# Mutating a minibinder against an Aquabacterium BLUF domain-containing protein

Target sequence: MPVPLHAIAYVSSATHLLDSGELEQLLADAREFNVTQGVTGVLLYVDGCFMQCIEGPMEGVARVYQRIKEASRHRGLIELLNQPVKRRAFPDWHMGCGSNAQSEMINDATESWERMLSSAREVDESVPGLLLLRAFWKESRVARTKRVMAKA

Starting binder: LEEELSAYDAILKEMQDNPGGLSPEQIELIKDRRALIKLIKPVIRINRYFEDELAAAGGRNKMPKRIIRTLRRIIAENVRILERMLARL

The site on this BLUF domain-containing protein combines strand residues, including V11, M51, R75, I78 and L80, with a helical stretch from L131 to E139. The binder meets it chiefly through helix 2, supported by helix 3. All structures and binding outcomes here are computed, and none has been tested experimentally.

Every mutation is in the binder. Each mutant is made from, and compared with, the best design so far, called the current lead.

## R33A/I46M

Problem: In helix 2, R33 has no steady target contact, while I46 packs against target M51, A135 and F136. What do alanine and methionine do?

Solution: Predicted affinity increases, and this mutant becomes the current lead. M46 also reaches target L80 and L132, plausibly because its longer, flexible chain fits the hydrophobic surface better. The pose shifts: binder L39 gains target S13, G76 and L77, while binder A35 loses its backbone hydrogen bond with target S13. Neither mutation is tested alone.

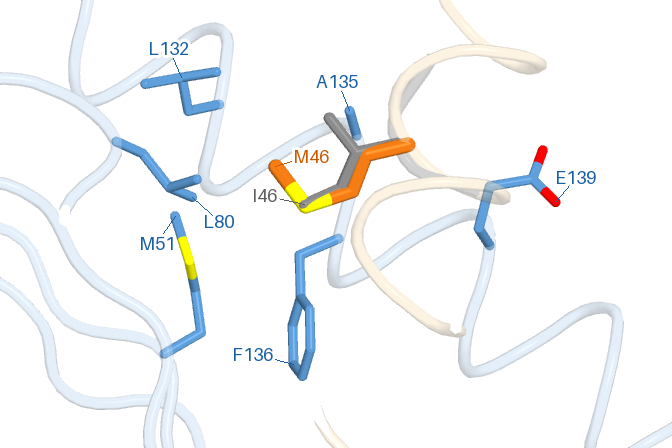
I46M (old side chain gray, new orange) beside target M51, L80, L132, A135 and F136 (blue). In every panel, a dashed line is a polar contact in that particular model; the text counts only contacts that most of the models share.

## K31Y/M63V

Problem: K31 in helix 2 rests against target R75, a like charge, and loop residue M63 touches target E125 and L131. How do tyrosine and valine compare?

Solution: Predicted binding is essentially unchanged, so the lead stays. Y31 still packs on R75, and V63 makes no steady contact. Neither the repulsion nor the loop contact seems important, unless their effects cancel.

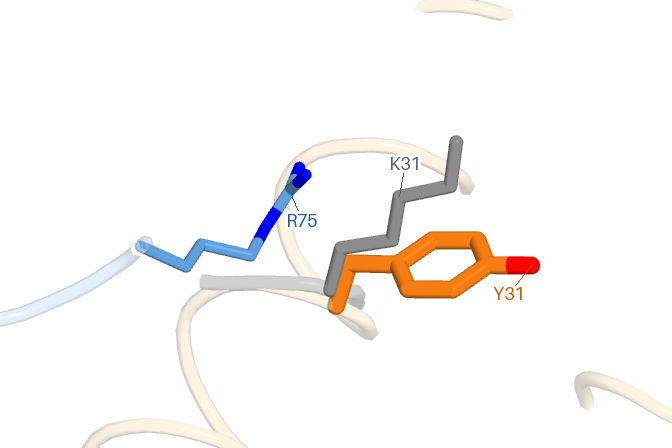
K31Y beside target R75.

## K31W/M46W

Problem: K31 lies against target R75, and M46 sits among target M51, L80, L132, A135 and F136. What happens with tryptophan at both?

Solution: Predicted affinity is much lower. W31 retains R75, but W46 trades L132 and A135 for target V11 and E139. Binder P42, V43 and Y49 lose packing contacts, although binder R45 gains a salt bridge with E139. The rigid ring at 46 may be too bulky.

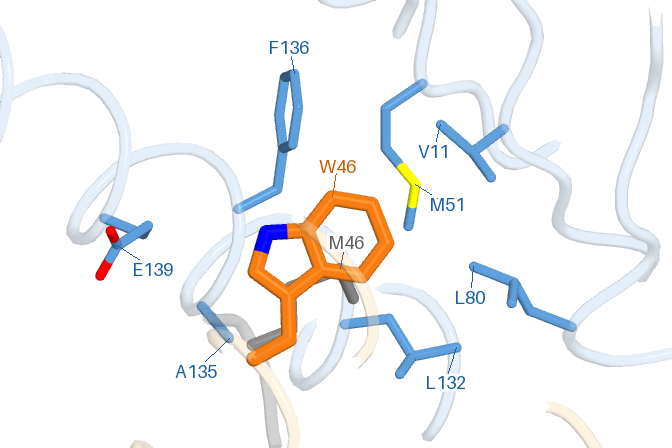
M46W among target V11, M51, L80, L132, A135 and F136.

## D32N/A35L

Problem: In helix 2, D32 forms a salt bridge with target R75, and A35 packs against that arginine. What follows from a neutral amide and a larger side chain?

Solution: Computed binding goes down. N32 has no steady contact, L35 still touches R75, and binder L36 loses target I78. Lost charge pairing, crowding or both could be responsible.

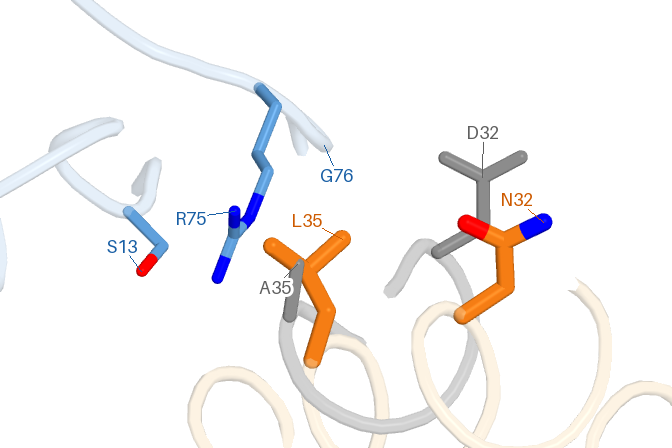
D32N/A35L near target S13, R75 and G76.

## L39Y/I67E

Problem: L39 in helix 2 contacts target V11, S12, S13, G76, L77 and I78. I67 in helix 3 touches target L131. How do tyrosine and glutamate fare?

Solution: The mutant is predicted to bind far more weakly, and it cannot be placed reliably. Tyrosine may overfill leucine's space, and glutamate would put a charge against a nonpolar neighbor.

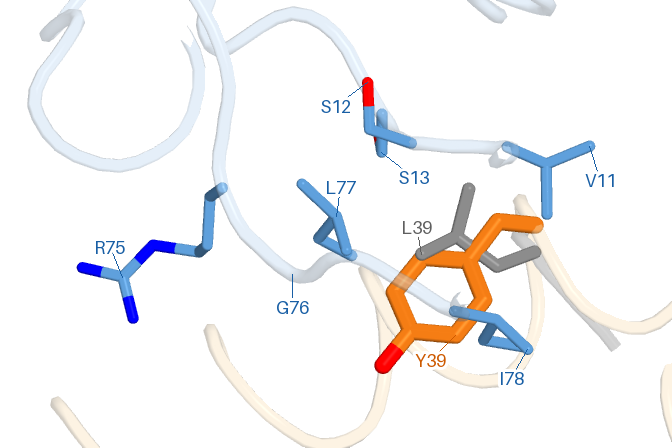
L39Y with target V11, S12, S13, G76, L77 and I78.

## M46A/Y49F

Problem: M46 covers the hydrophobic patch around target L132 and F136. Y49, a turn along, packs on target A135, K138 and E139. What if both are trimmed?

Solution: Predicted binding is greatly reduced, and the binder's position is uncertain. Alanine probably leaves a gap, though losing the tyrosine hydroxyl beside charged residues could also matter.

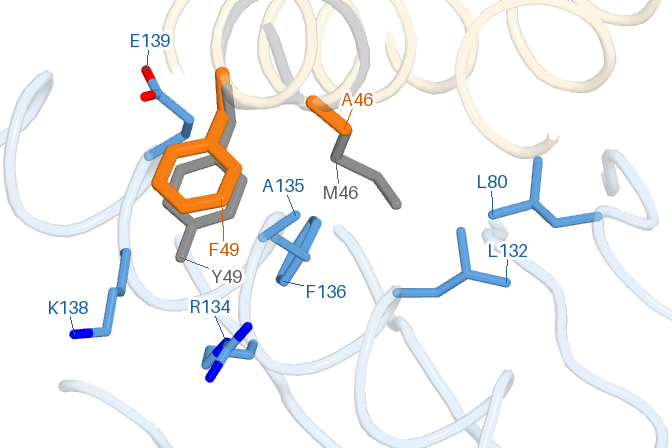
M46A/Y49F laid onto the lead's pose, near target L80, L132, A135, F136, K138 and E139.

## L39Y/M46K

Problem: L39 lies on the target strands around V11, and M46 on the patch around target F136. What do an aromatic ring and a positive charge do here?

Solution: Predicted affinity decreases sharply, and the binder docks differently. Y39 now meets target E125 and P128, while K46 touches target I78 and E79, hydrogen bonding to the latter's backbone. Burying lysine in the original patch would probably be costly.

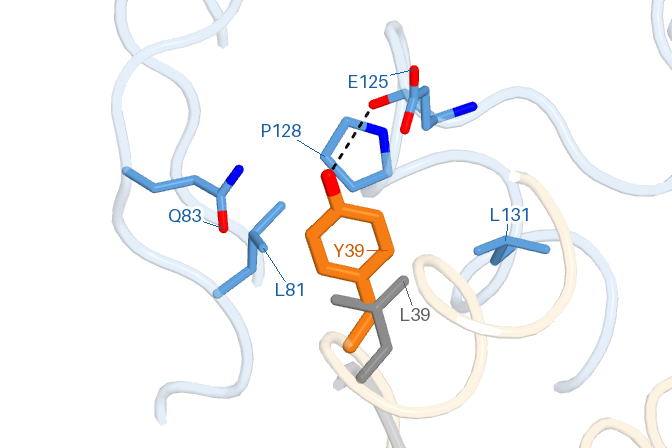
L39Y near target E125, P128 and L131, with the old binder laid onto the mutant's pose.

## L36Q/M46K

Problem: L36 in helix 2 packs on target I78, and M46 on the patch around target F136. How does the interface respond to glutamine and lysine?

Solution: Computed binding goes down steeply, with no dependable pose. Both mutations put polar groups against hydrophobic surface. K46 is shared with the previous mutant, making it a likely contributor.

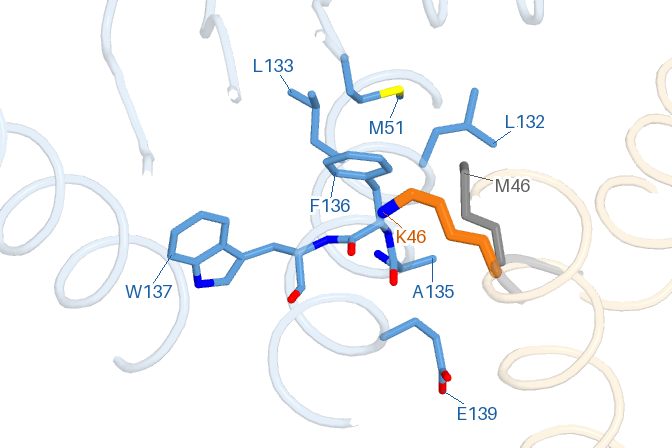
M46K laid onto the lead's pose, near target M51, L132, A135 and F136.

## P42I/M63V

Problem: P42 in helix 2 touches target F136, and M63 touches target E125 and L131. What do isoleucine and valine bring?

Solution: This mutant is predicted to bind more tightly and becomes the current lead. I42 keeps F136 and adds target C49, while V63 has no steady contact. Isoleucine offers more nonpolar surface and restores the backbone NH that proline lacks. Since M63V also appears in a neutral mutant, P42I is the likelier cause, though it is not isolated.

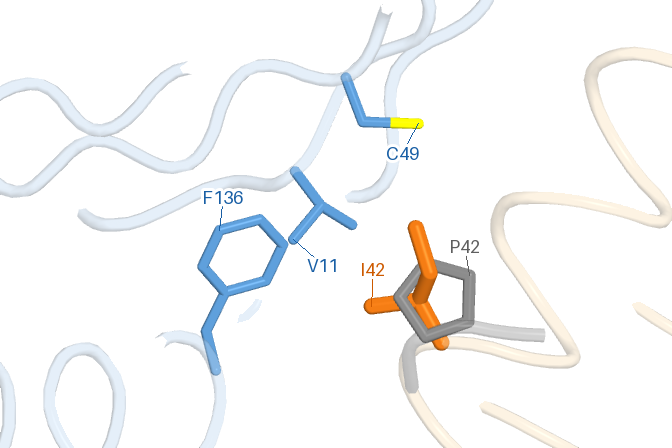
P42I beside target V11, C49 and F136.

## R45A/R66F

Problem: R45 in helix 2 packs on target E139, and R66 in helix 3 forms a salt bridge with target E125. What happens without these arginines?

Solution: Predicted affinity stays about level, and the lead is kept. A45 still touches E139, while F66 only grazes the target. Binder E53 loses its salt bridge with target R134, and binder K38 gains a hydrogen bond to the target D47 backbone. These charge pairs appear replaceable.

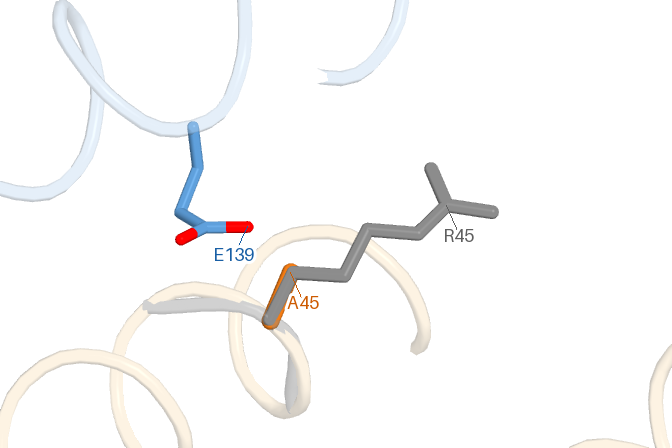
R45A beside target E139.

## A35L/M46N

Problem: A35 touches target R75, and M46 now contacts target L80, L132, A135 and F136. How do leucine and asparagine compare?

Solution: Predicted affinity is far lower. N46 keeps only A135 and F136. L35 adds target S13, while binder K31 stops packing on R75. A short, polar amide probably serves the hydrophobic patch poorly, and L35 may add to the cost.

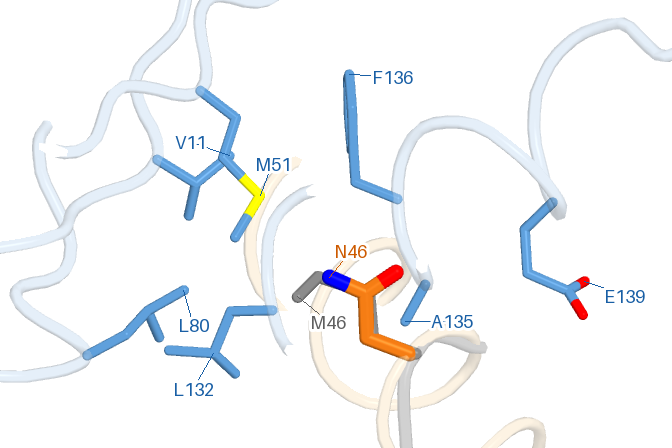
M46N among target L80, L132, A135 and F136.

## F50M/K62V

Problem: F50 in helix 2 packs on target L131, L132 and A135, while loop residue K62 brushes target V123. What do methionine and valine change?

Solution: Predicted binding is roughly unchanged, so neither is adopted. M50 keeps only A135, but V62 meets target D124 and binder I67 gains target P128. The new packing may offset the old.

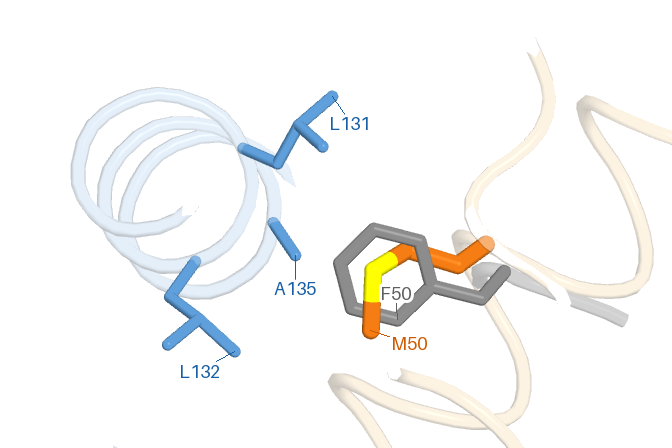
F50M beside target L131, L132 and A135.

## D32I/I40M

Problem: D32 pairs with target R75, and I40 in helix 2 makes only slight contact with target I78. What is the effect of isoleucine and methionine?

Solution: Predicted affinity decreases. I32 packs on R75 without a salt bridge, and M40 remains marginal. Together with D32N/A35L, this suggests that the negative charge matters.

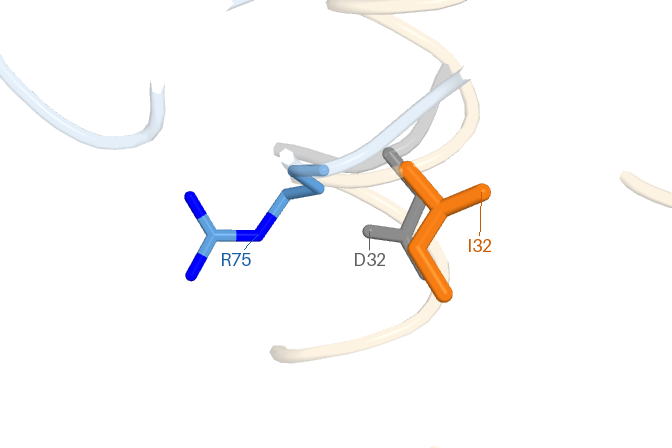
D32I beside target R75.

## A35G/L39Y

Problem: A35 touches target R75, and L39 spans the target strands from V11 to I78. What if one shrinks and the other grows?

Solution: The mutant is predicted to bind much more weakly, with no trustworthy placement. Glycine may loosen the helix, but every mutant carrying Y39 shows a large predicted loss, which points toward a poor fit for the ring.

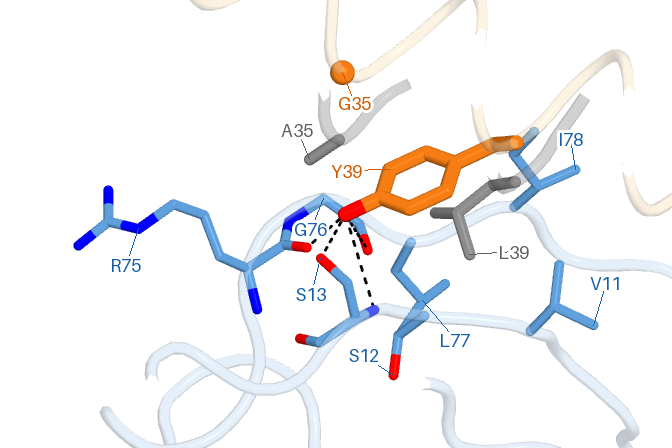
A35G/L39Y near target V11, S13, R75, G76 and I78.

## A35L/E53D

Problem: A35 sits against target R75, and E53 in helix 2 forms a salt bridge with target R134. What follows from enlarging the first and shortening the second?

Solution: Predicted binding is reduced. D53 has no steady contact, L35 adds target S13, and binder K31 leaves R75. Binder K38 gains a hydrogen bond to the target D47 backbone. R45A/R66F loses the same R134 bridge without evident cost, so crowding by L35 is the likelier explanation.

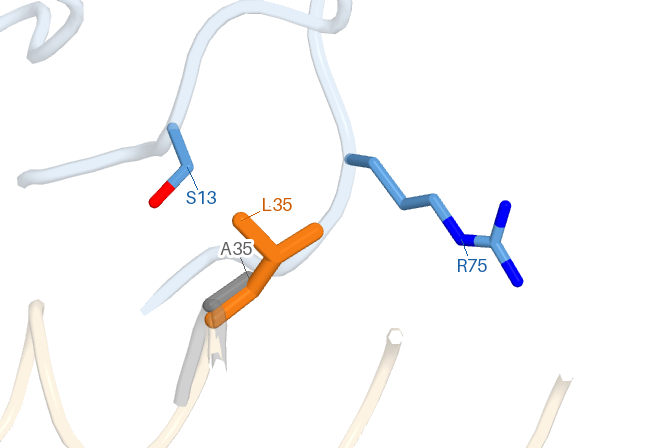
A35L beside target S13 and R75.

## K31V/P64S

Problem: K31 lies against target R75, and loop residue P64 packs on target E125 and L131. How do valine and serine fare?

Solution: Computed binding holds about steady, and the lead stays. V31 still touches R75. S64 has no steady contact, but binder V63 picks up E125, perhaps compensating.

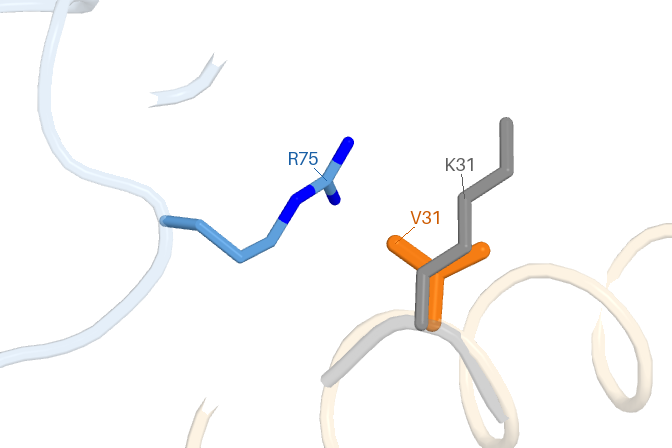
K31V beside target R75.

## K31R/N61S

Problem: K31 sits near the positive charge of target R75, while loop residue N61 has no steady target contact. What do arginine and serine do?

Solution: Predicted affinity is about the same, and neither mutation is kept. R31 preserves both the packing and the like-charge proximity, and S61 remains off the interface, consistent with little change.

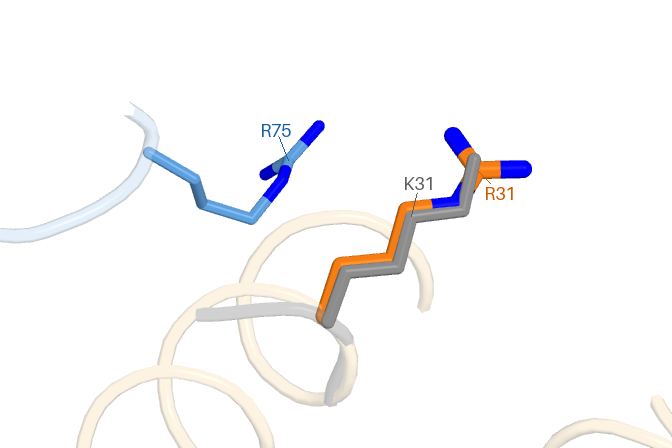
K31R beside target R75.

## The final design

The best design overall carries R33A/P42I/I46M/M63V. It has higher predicted affinity than the starting binder and a confidently modelled interface.

Final binder: LEEELSAYDAILKEMQDNPGGLSPEQIELIKDARALIKLIKIVIRMNRYFEDELAAAGGRNKVPKRIIRTLRRIIAENVRILERMLARL

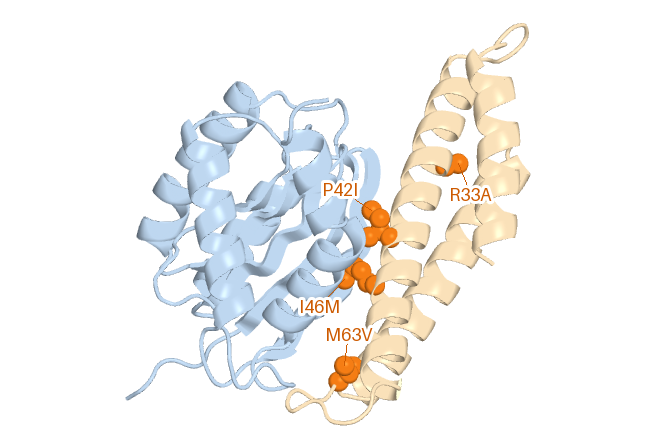
The final complex, with the target pale blue, the binder pale orange and side chains that differ from the start as orange spheres.

## What this target wants

The predictions favor a hydrophobic stripe along binder helix 2: leucine at 39 on the target strands, isoleucine at 42 against target C49 and F136, and flexible methionine at 46 against target L80, L132, A135 and F136. Beside target R75, they favor aspartate at binder 32 and a small alanine at 35. Binder positions 31, 45, 50, 66 and the loop at 61–64 appear more tolerant.

Because the mutations come in pairs, these assignments are inferences. The predictions argue against tyrosine at 39, leucine at 35, losing the charge at 32, and tiny, polar, charged or very bulky side chains at 46.